The starting design is a 94-residue minibinder set against a BACON domain-containing protein from Bacteroides. All structures and binding effects described here are computed, and none has been measured.

Target: MKKIIYTLMAVFCIGMTACDQGEPLVIPQLDIVESTVDFEAIGGKGFITLASLGEKVNASSSTEWCSIQNVTGNKITFNVTENAEITTRTAIIRVTAGAITKQVAITQIGLVAQYERKDFYSYPDNVAFTEPIKFTSSLPIAVTIDNDWLSYTETEEGFQFKAEENTSGKARMGKATVKSGDISIDYCFLQYGIEGLCKEWDATYSDGEAMATDKFTITQTEGNALNISIAELGYQRISAIYEDGAIKIPCGQIIATKRMQNGSTYYIALGTLNRAGTQAGLSENITCQLVPYLNNKTKQWGLTFVDDGSWQYDQIGIVNWALTSTGSLAGYWDKILNLCLN

Starting design: DAAIAAFDAAIEAILNDEDVLEALTLSKFFDLMRAFGINPDSLADLAVDANEDDAGYVFDMLDPDIQQPDQDELSEDDPDYERYRRRRRRRRRR

A model of the two together, with the target as the first chain:
């Protein structure tokens, strides 16, 4: 709390300006000697010290958040309530004694906070974790945790969230809600392993023209090897691998045949596409990657496509490319862009 | 054509063999094609290979609106024929 102290010498009109020698005249006076004018967001008690002569002192405030508590002839006390917003606010305390009016401006700064904006954390292979999260505020901080397995300790700059290894046999996500003034943020912590990824997922994606839905079923075949099937598009056997907490789907795999009325066949090769739409990625060294994410609409976790940097071009999704019987690229069969599994 | 038909049958047998768990990679696909006496087109000369400089094989597309094969010409004998007809109905609502 910053204090501004005005030390005012009593203003002497060298007391001869209005006085009769035989009948002393009391001239009304009201001077502000000292005042508390700057407040932090938490607020607090303040005072105004007066030099007053002759008249009863009254005081009023321009706002409800700055309220007069007590008024005497030489001191006013007031209370400033908490400012939960980030904006600075000002009140005026009007002090009167008879016809004399003085004003004192009271300034209260808003909430000052620094905090981590990343709100989703994932820990592959069900590992135990300790996650430092920065959160400082000029107002009190409250933490609420919705799970028994998630805990925290306070640190100098915020919190250290902690969980033991996840032994429940399935993925689990915990939430810590941190509040200070008008700030509220939910930090979500996911512990998962390969078993938590292997299930039927509700898929949404762009087919290049519109949003589409499907069912992706991910199953474990052997070790970290995975199979992906896609119900509505009709793919039964897409090979993938669980690696470094992600599902990696190698490009350059033949996943289906499409037999045409004229007797020709297209071979469907899983691959990718760059943002410009000018390059088709089909090398076995390119992987399409699915990673955990937090769905901002549902507040539930799922999997989403993220370019893993395995290709010289950016990747925007999975594209099932059609090859002719002699290996020429005939075009795409399906586009599965911006894939989200929930 | 007899070579192409035999190649088609071999690929379909591999993809439907429940005992084969490994992916049919493009490199294996082209090796099989050559083994059946089919010379890959020049685009199929793009080998899928794990070299350190290798960004993968890239097909140059002159237009971002790559054409789909005409899926209306899918054979009624294709196991995906019914799935395509359901998908076609949903797409027509767009």
């Amino acid at each position: 709390m910053k204090k501004i102290i005005y030390t005012l010498m009593a203003v002497f009109c060298i007391g001869m300006t209005a006085c009769d020698q035989g009948e002393p005249l009391v001239i009304p006076q009201l001077d502000i000697v000292e005042s508390t004018v700057d407040f932090e967001a938490i607020g607090g008690k303040g005072f105004i010290t007066l030099a007053s002569l002759g008249e009863k002192v009254n005081a009023s405030s321009s706002t409800e958040w700055c309220s007069i508590q007590n008024v005497t002839g030489n001191k006013i006390t007031f209370n400033v309530t908490e400012n939960a917003e980030i904006t600075t606010r000002t009140a005026i305390i009007r002090v009167t004694a008879g016809a004399i009016t003085k004003q004192v401006a009271i300034t209260q700064i808003g909430l000052v906070a620094q905090y981590e904006r990343k709100d989703f954390y994932s820990y592959p292979d069900n590992v135990a974790f300790t996650e430092p999260i920065k959160f400082t505020s000029s107002l009190p901080i409250a933490v609420t945790i919705d799970n028994d397995w998630l805990s925290y300790t306070e640190t100098e700059e915020g919190f250290q969230f902690k969980a033991e290894e996840n032994t429940s046999g399935k993925a689990r996500m915990g939430k810590a809600t941190v509040k200070s003034g008008d700030i509220s943020i939910d930090y979500c912590f996911l512990q998962y392993g390969i078993e938590g990824l292997c299930k039927e997922w509700d898929a949404t994606y762009s087919d290049g023209e519109a949003m589409a839905t499907d069912k992706f079923t991910i199953t474990q075949t052997e070790g970290n090897a995975l199979n992906i099937s896609i119900a509505e598009l009709g793919y039964q056997r897409i090979s993938a691998i669980y690696e470094d907490g992600a599902i990696k789907i190698p490009c350059g795999q033949i996943i289906a045949t499409k037999r045409m009325q004229n007797g020709s066949t297209y071979y469907i090769a899983l691959g990718t596409l760059n943002r410009a739409g000018t390059q088709a990625g089909l090398s076995e060294n390119i992987t399409c990657q699915l990673v955990p994410y937090l769905n901002n609409k549902t507040k539930q976790w799922g999997l989403t496509f993220v370019d893993d940097g395995s290709w010289q071009y950016d990747q925007i999704g999975i594209v099932n490319w059609a090859l002719t019987s002699t290996g020429s690229l005939a075009g795409y069969w399906d586009k599965i862009l911006n894939l989200c599994l929930n | 054509d007899a070579a192409i038909a035999a190649f088609d049958a071999a690929i379909e047998a591999i993809l439907n063999d429940e005992d084969v768990l490994e992916a049919l990679t493009l490199s294996k696909f082209f090796d099989l094609m050559r083994a059946f006496g089919i010379n890959p087109d020049s685009l199929a000369d793009l080998a899928v290979d794990a070299n350190e400089d290798d960004a993968g094989y890239v097909f140059d597309m002159l237009d971002p609106d790559i054409q789909q094969p005409d899926q209306d010409e899918l054979s009624e004998d294709d196991p995906d024929y019914e799935r395509y007809r359901r998908r076609r109905r949903r797409r027509r609502r767009r």

The binder stretches across the target. Its first two helices lie against target Y267, I254 and L282, and a short strand pairs with the target backbone at A280 and L282. A long loop then passes target Y332, W333 and R259, and the last helix forms salt bridges with target K258 and E232. Mutations always refer to the binder.

## Step 1: L21I/V48A

If the L21I/V48A variant were built, would it outbind the starting design?

Result: Probably not; they are predicted to be even. Loop residue 21 only grazes target R237 and S239 as either leucine or isoleucine, and strand residue 48 has no lasting target contact in either form. Neither mutation is kept.

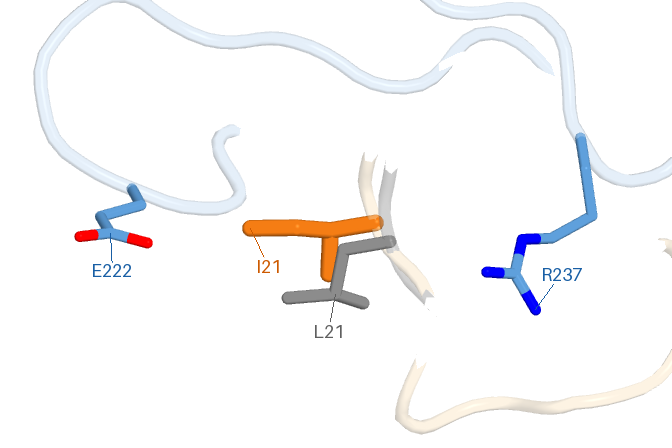
L21I near target E222 and R237, with the old side chain in gray, the new one in orange and target residues in blue. Here and below, any dashes link polar atoms that lie close in one sampled model; the text follows the consensus of the predictions, so the two can differ.

## Step 2: D8A/S75E

Does D8A/S75E make this a weaker binder?

Result: No, it is predicted to be stronger. In the first helix, D8 hydrogen-bonds to target T265 and Y267, whereas A8 rests against T265 and bonds to Y267 through its backbone. Loop residue 75 keeps its backbone bond to target R259 and its packing on R259 and M260. Alanine may avoid the cost of burying a charge, but the two mutations share the credit. Both carry forward.

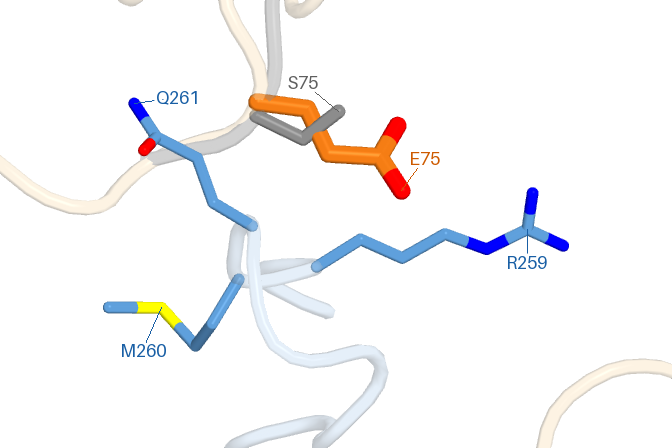
S75E beside target R259, M260 and Q261.

## Step 3: P69V

Is P69V likely to reinforce the interaction?

Result: No, the prediction leaves it as is. In the long loop, P69 sits against target Y266, A322, G331 and W333. Valine keeps these, reaches target A330 and adds a backbone hydrogen bond with target Y332, plausibly through the amide hydrogen that proline lacks. The added contacts bring no advantage, and proline stays.

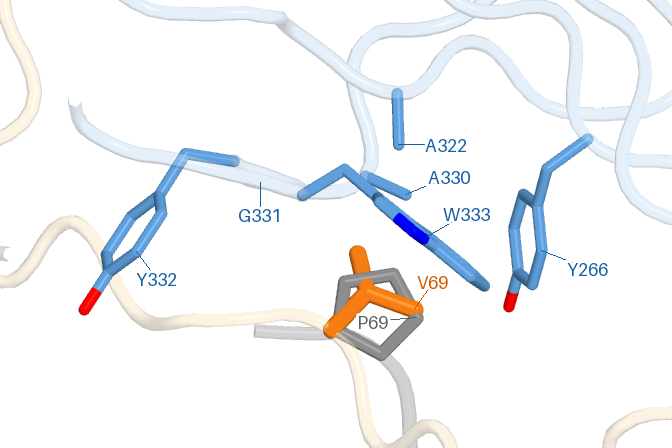
P69V among target Y266, A322, A330, G331, Y332 and W333.

## Step 4: D54N/E75S

Is the predicted effect of D54N/E75S on affinity enhancing, neutral or detrimental?

Result: Neutral. Loop residue 54 loses only a faint touch on target N285. Serine at 75 makes the same contacts with target R259 and M260 as glutamate. This hints that D8A mattered more in step 2, although D54N clouds the comparison. The pair is dropped.

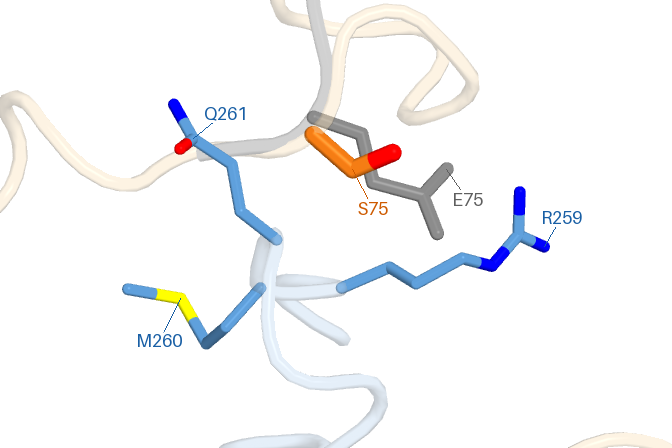
E75S beside target R259, M260 and Q261.

## Step 5: A23Q/R91K

What happens to predicted affinity when A23Q/R91K is introduced?

Result: It holds steady. Loop residue 23 leans on target Q253 either way. In the last helix, R91 forms salt bridges with target D207 and E209, which lysine hardly reaches, so these bridges may contribute little. Neither mutation is kept.

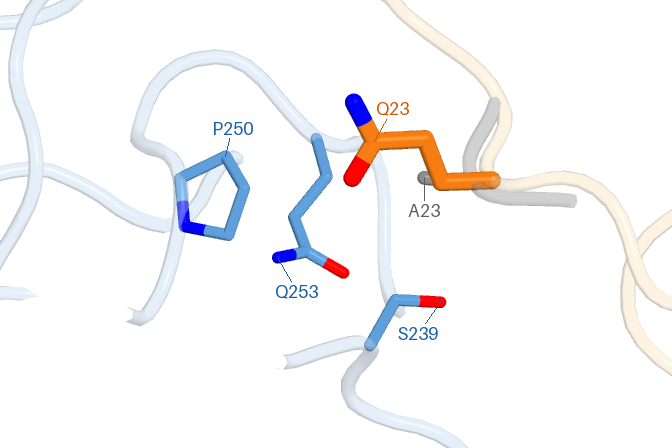
A23Q near target S239, P250 and Q253.

## Step 6: N39D/M61L

Would an N39D/M61L variant be expected to beat the best design so far?

Result: Probably not; they would be even. Loop residue 39 only brushes target T326 in both forms. Just past the second strand, M61 lightly touches target T278 and Q279 in the current model. L61 packs against both, plus A280 and W321, and pairs backbones with T278. Methionine does the same in the starting model, so either seems to fit. The pair is set aside.

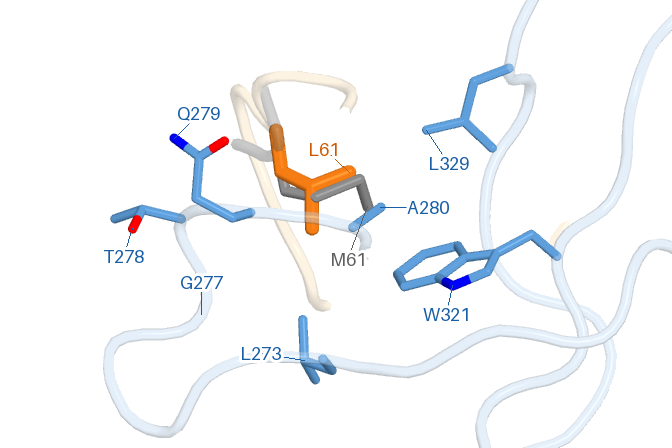
M61L among target L273, G277, T278, Q279, A280, W321 and L329.

## Step 7: P69V/E73Q

Does P69V/E73Q weaken predicted binding?

Result: No, binding is about unchanged. V69 again gains target A330 and the backbone bond with target Y332, this time leaving target A322. Loop residue 73 holds target Q261 backbone to backbone, which needs no particular charge. Neither mutation carries forward.

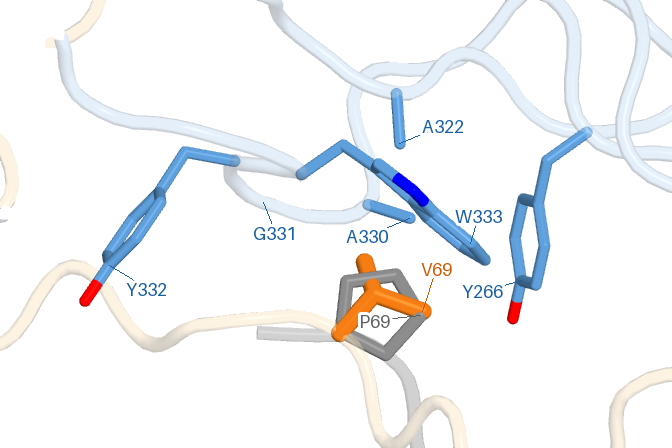
P69V with target Y266, A322, A330, G331, Y332 and W333.

## Step 8: L21Y/F30T

Is the modelled interaction likely to be reinforced by L21Y/F30T?

Result: No, it is likely left as is. Residue 21 goes from a glancing contact to a backbone hydrogen bond with target S239. In the second helix, the smaller threonine loses the contact between F30 and target G327. The effects may cancel, or both may be minor. The pair is not kept.

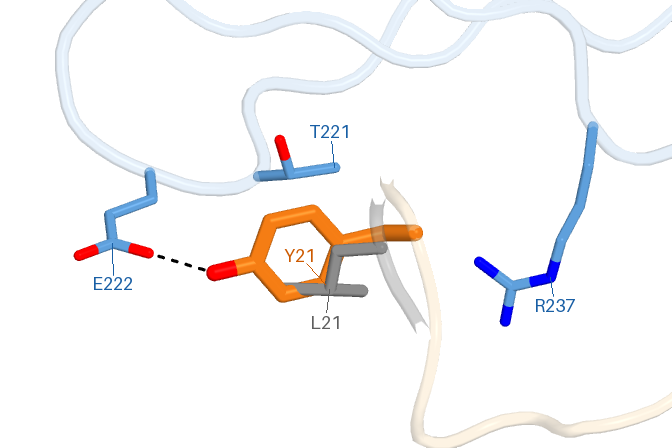
L21Y near target T221, E222 and R237.

## Step 9: F7Y

How would you classify the predicted effect of F7Y on affinity: enhancing, neutral or detrimental?

Result: Neutral. Both aromatic rings pack from the first helix against target Y267, and the added hydroxyl finds no target partner. The ring appears to be what this site uses. F7 stays.

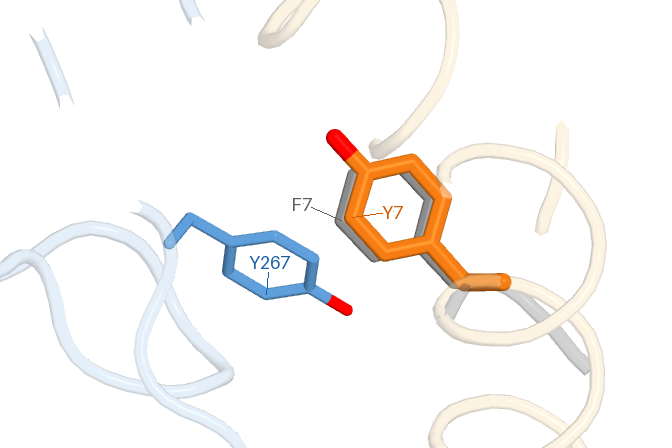
F7Y against target Y267.

## Step 10: L74M

What is expected to happen to affinity with L74M?

Result: Affinity is predicted to rise. In the long loop, L74 packs against target K258 and W333, with a backbone hydrogen bond to target Q261. Methionine keeps W333 and Q261 but loses K258. Its flexible, unbranched chain may settle better against the tryptophan, though the contacts alone do not explain the gain. L74M joins the best design so far.

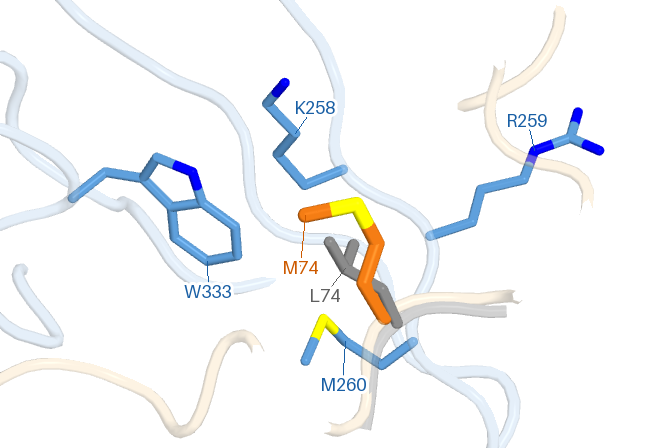
L74M beside target K258, R259, M260 and W333.

## Step 11: M33Y/M74Y

If built, would M33Y/M74Y bind better than the best design so far?

Result: Probably not; it is predicted to fall short. In the second helix, M33 touches target T326, while Y33 spreads over target S325 to G327 and hydrogen-bonds to that loop's backbone. Y74 abandons target W333 and Q261 for A210. The pose shifts, and binder Q68 and P69 lose their packing on target Y332 and Y266, respectively. Tyrosine may be too bulky at 74, but neither mutation is tested alone. Both are dropped.

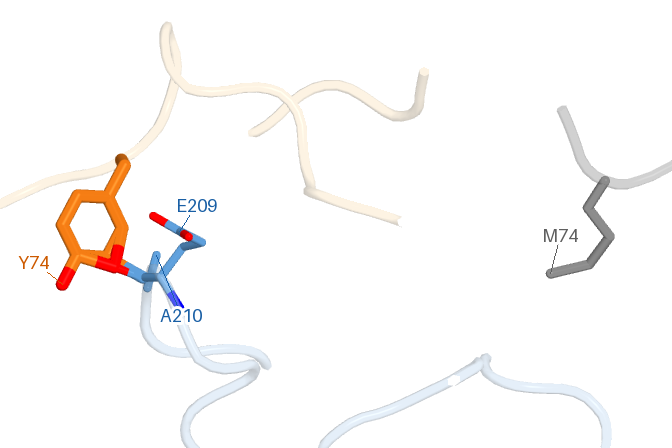
M74Y near target E209 and A210, with the old binder overlaid on the new pose.

## Step 12: A8D/D41E

Does A8D/D41E make the binder weaker?

Result: Yes, weaker in the prediction. D8 regains its hydrogen bonds to target T265 and Y267, while binder I11 and E12 lose their packing on target T257. In its loop, D41 bonds to target T326 and S328, but the longer glutamate holds only T326. The outcome fits a preference for alanine at 8, a need for aspartate's shorter reach at 41, or both. Neither mutation is kept.

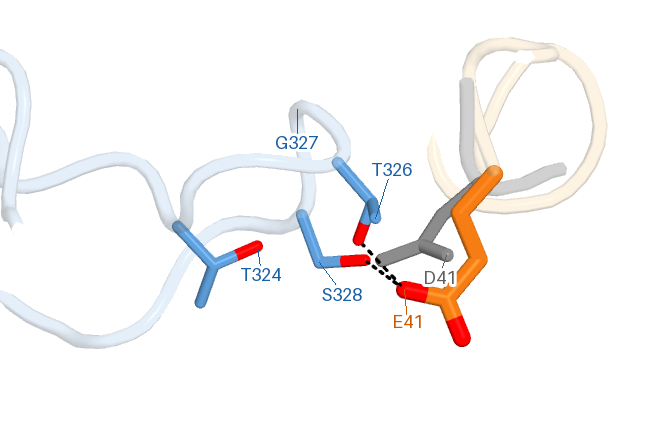
D41E beside target T324, T326, G327 and S328.

## Step 13: L62N/P69V

Is L62N/P69V likely to reinforce the interaction?

Result: Yes, it is predicted to be reinforced. Loop residue L62 has no stable target contact, and N62 just skims target T278. V69 once more trades target A322 for A330 and bonds to the backbone of target Y332. Elsewhere, binder I38 and L43 gain packing on target T326 and L329, respectively. Because P69V is neutral in steps 3 and 7, the gain may involve a polar residue at 62 or the combination with M74; the contacts do not settle this. Both mutations carry forward.

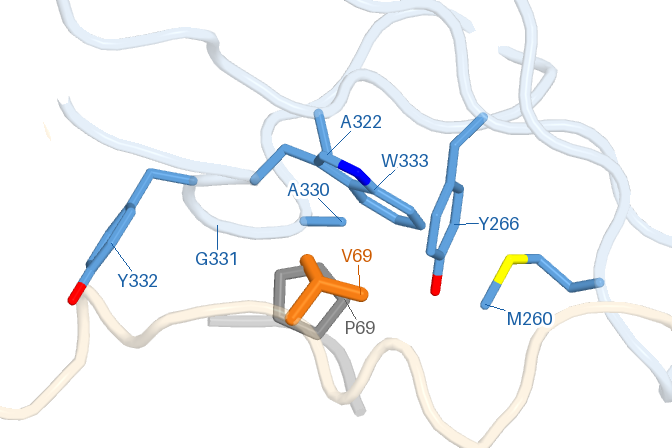
P69V among target M260, Y266, A322, A330, G331, Y332 and W333.

## Step 14: D17Q

Would you expect D17Q to be enhancing, neutral or detrimental for affinity?

Result: Neutral, by the prediction. In the loop after the first helix, the backbone of D17 hydrogen-bonds to target R237, which Q17 only grazes. Binder L15 and V20 also hold that arginine, perhaps making this bond dispensable. D17 stays.

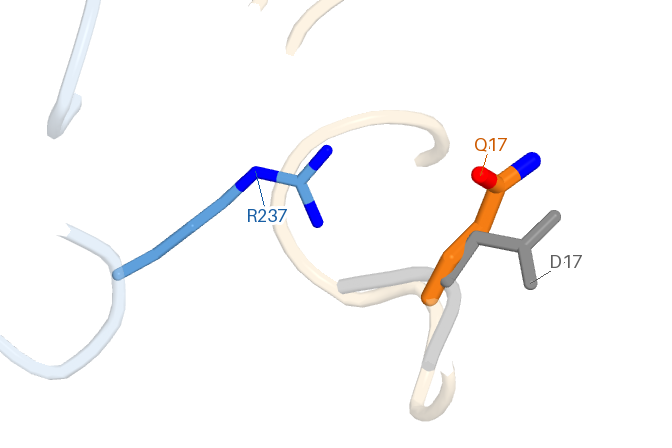
D17Q beside target R237.

## What this target wants

The best design overall carries D8A/L62N/P69V/M74 in place of the original D8, L62, P69 and L74, together with S75E. It is predicted to bind far better than the start, with a confidently modelled interface.

Final design: DAAIAAFAAAIEAILNDEDVLEALTLSKFFDLMRAFGINPDSLADLAVDANEDDAGYVFDMNDPDIQQVDQDEMEEDDPDYERYRRRRRRRRRR

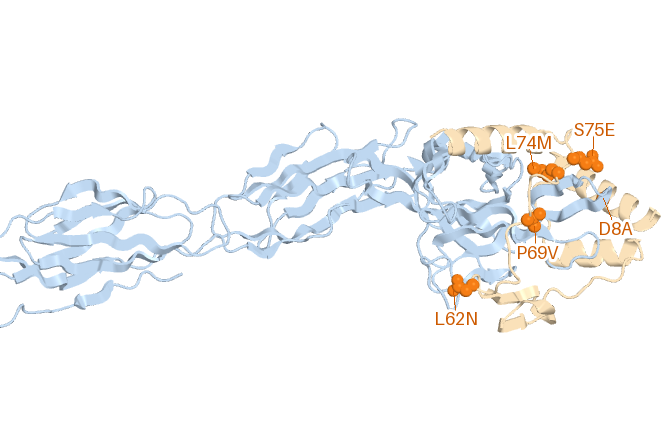
The final complex, with the target in pale blue, the binder in pale orange and the side chains that differ from the start as orange spheres.

The predictions favor an extended interface of hydrophobic packing and backbone pairing. Binder F7, I11, L15, L24 and F29 cover target Y267 and I254, with either aromatic tried serving at 7. Binder F59 and M61 pack against target W321, and leucine also appears to fit at 61. Backbone bonds at binder positions 24, 26, 57, 59, 61, 73 and 75 hold the chain along the target, and the side chains at 73 and 75 seem tolerant of change.

The clearest preference is methionine at binder position 74, against target W333. With less certainty, since they are tested in pairs, the predictions favor small, uncharged alanine at 8, aspartate at 41 beside target T326 and S328, and asparagine at 62 together with valine at 69.

The combinations to avoid are tyrosines at 33 and 74, and aspartate at 8 with glutamate at 41. Swaps at lightly engaged positions such as 21, 39, 48 and 54 bring no predicted gain, and extra contacts alone do not reliably improve predicted binding.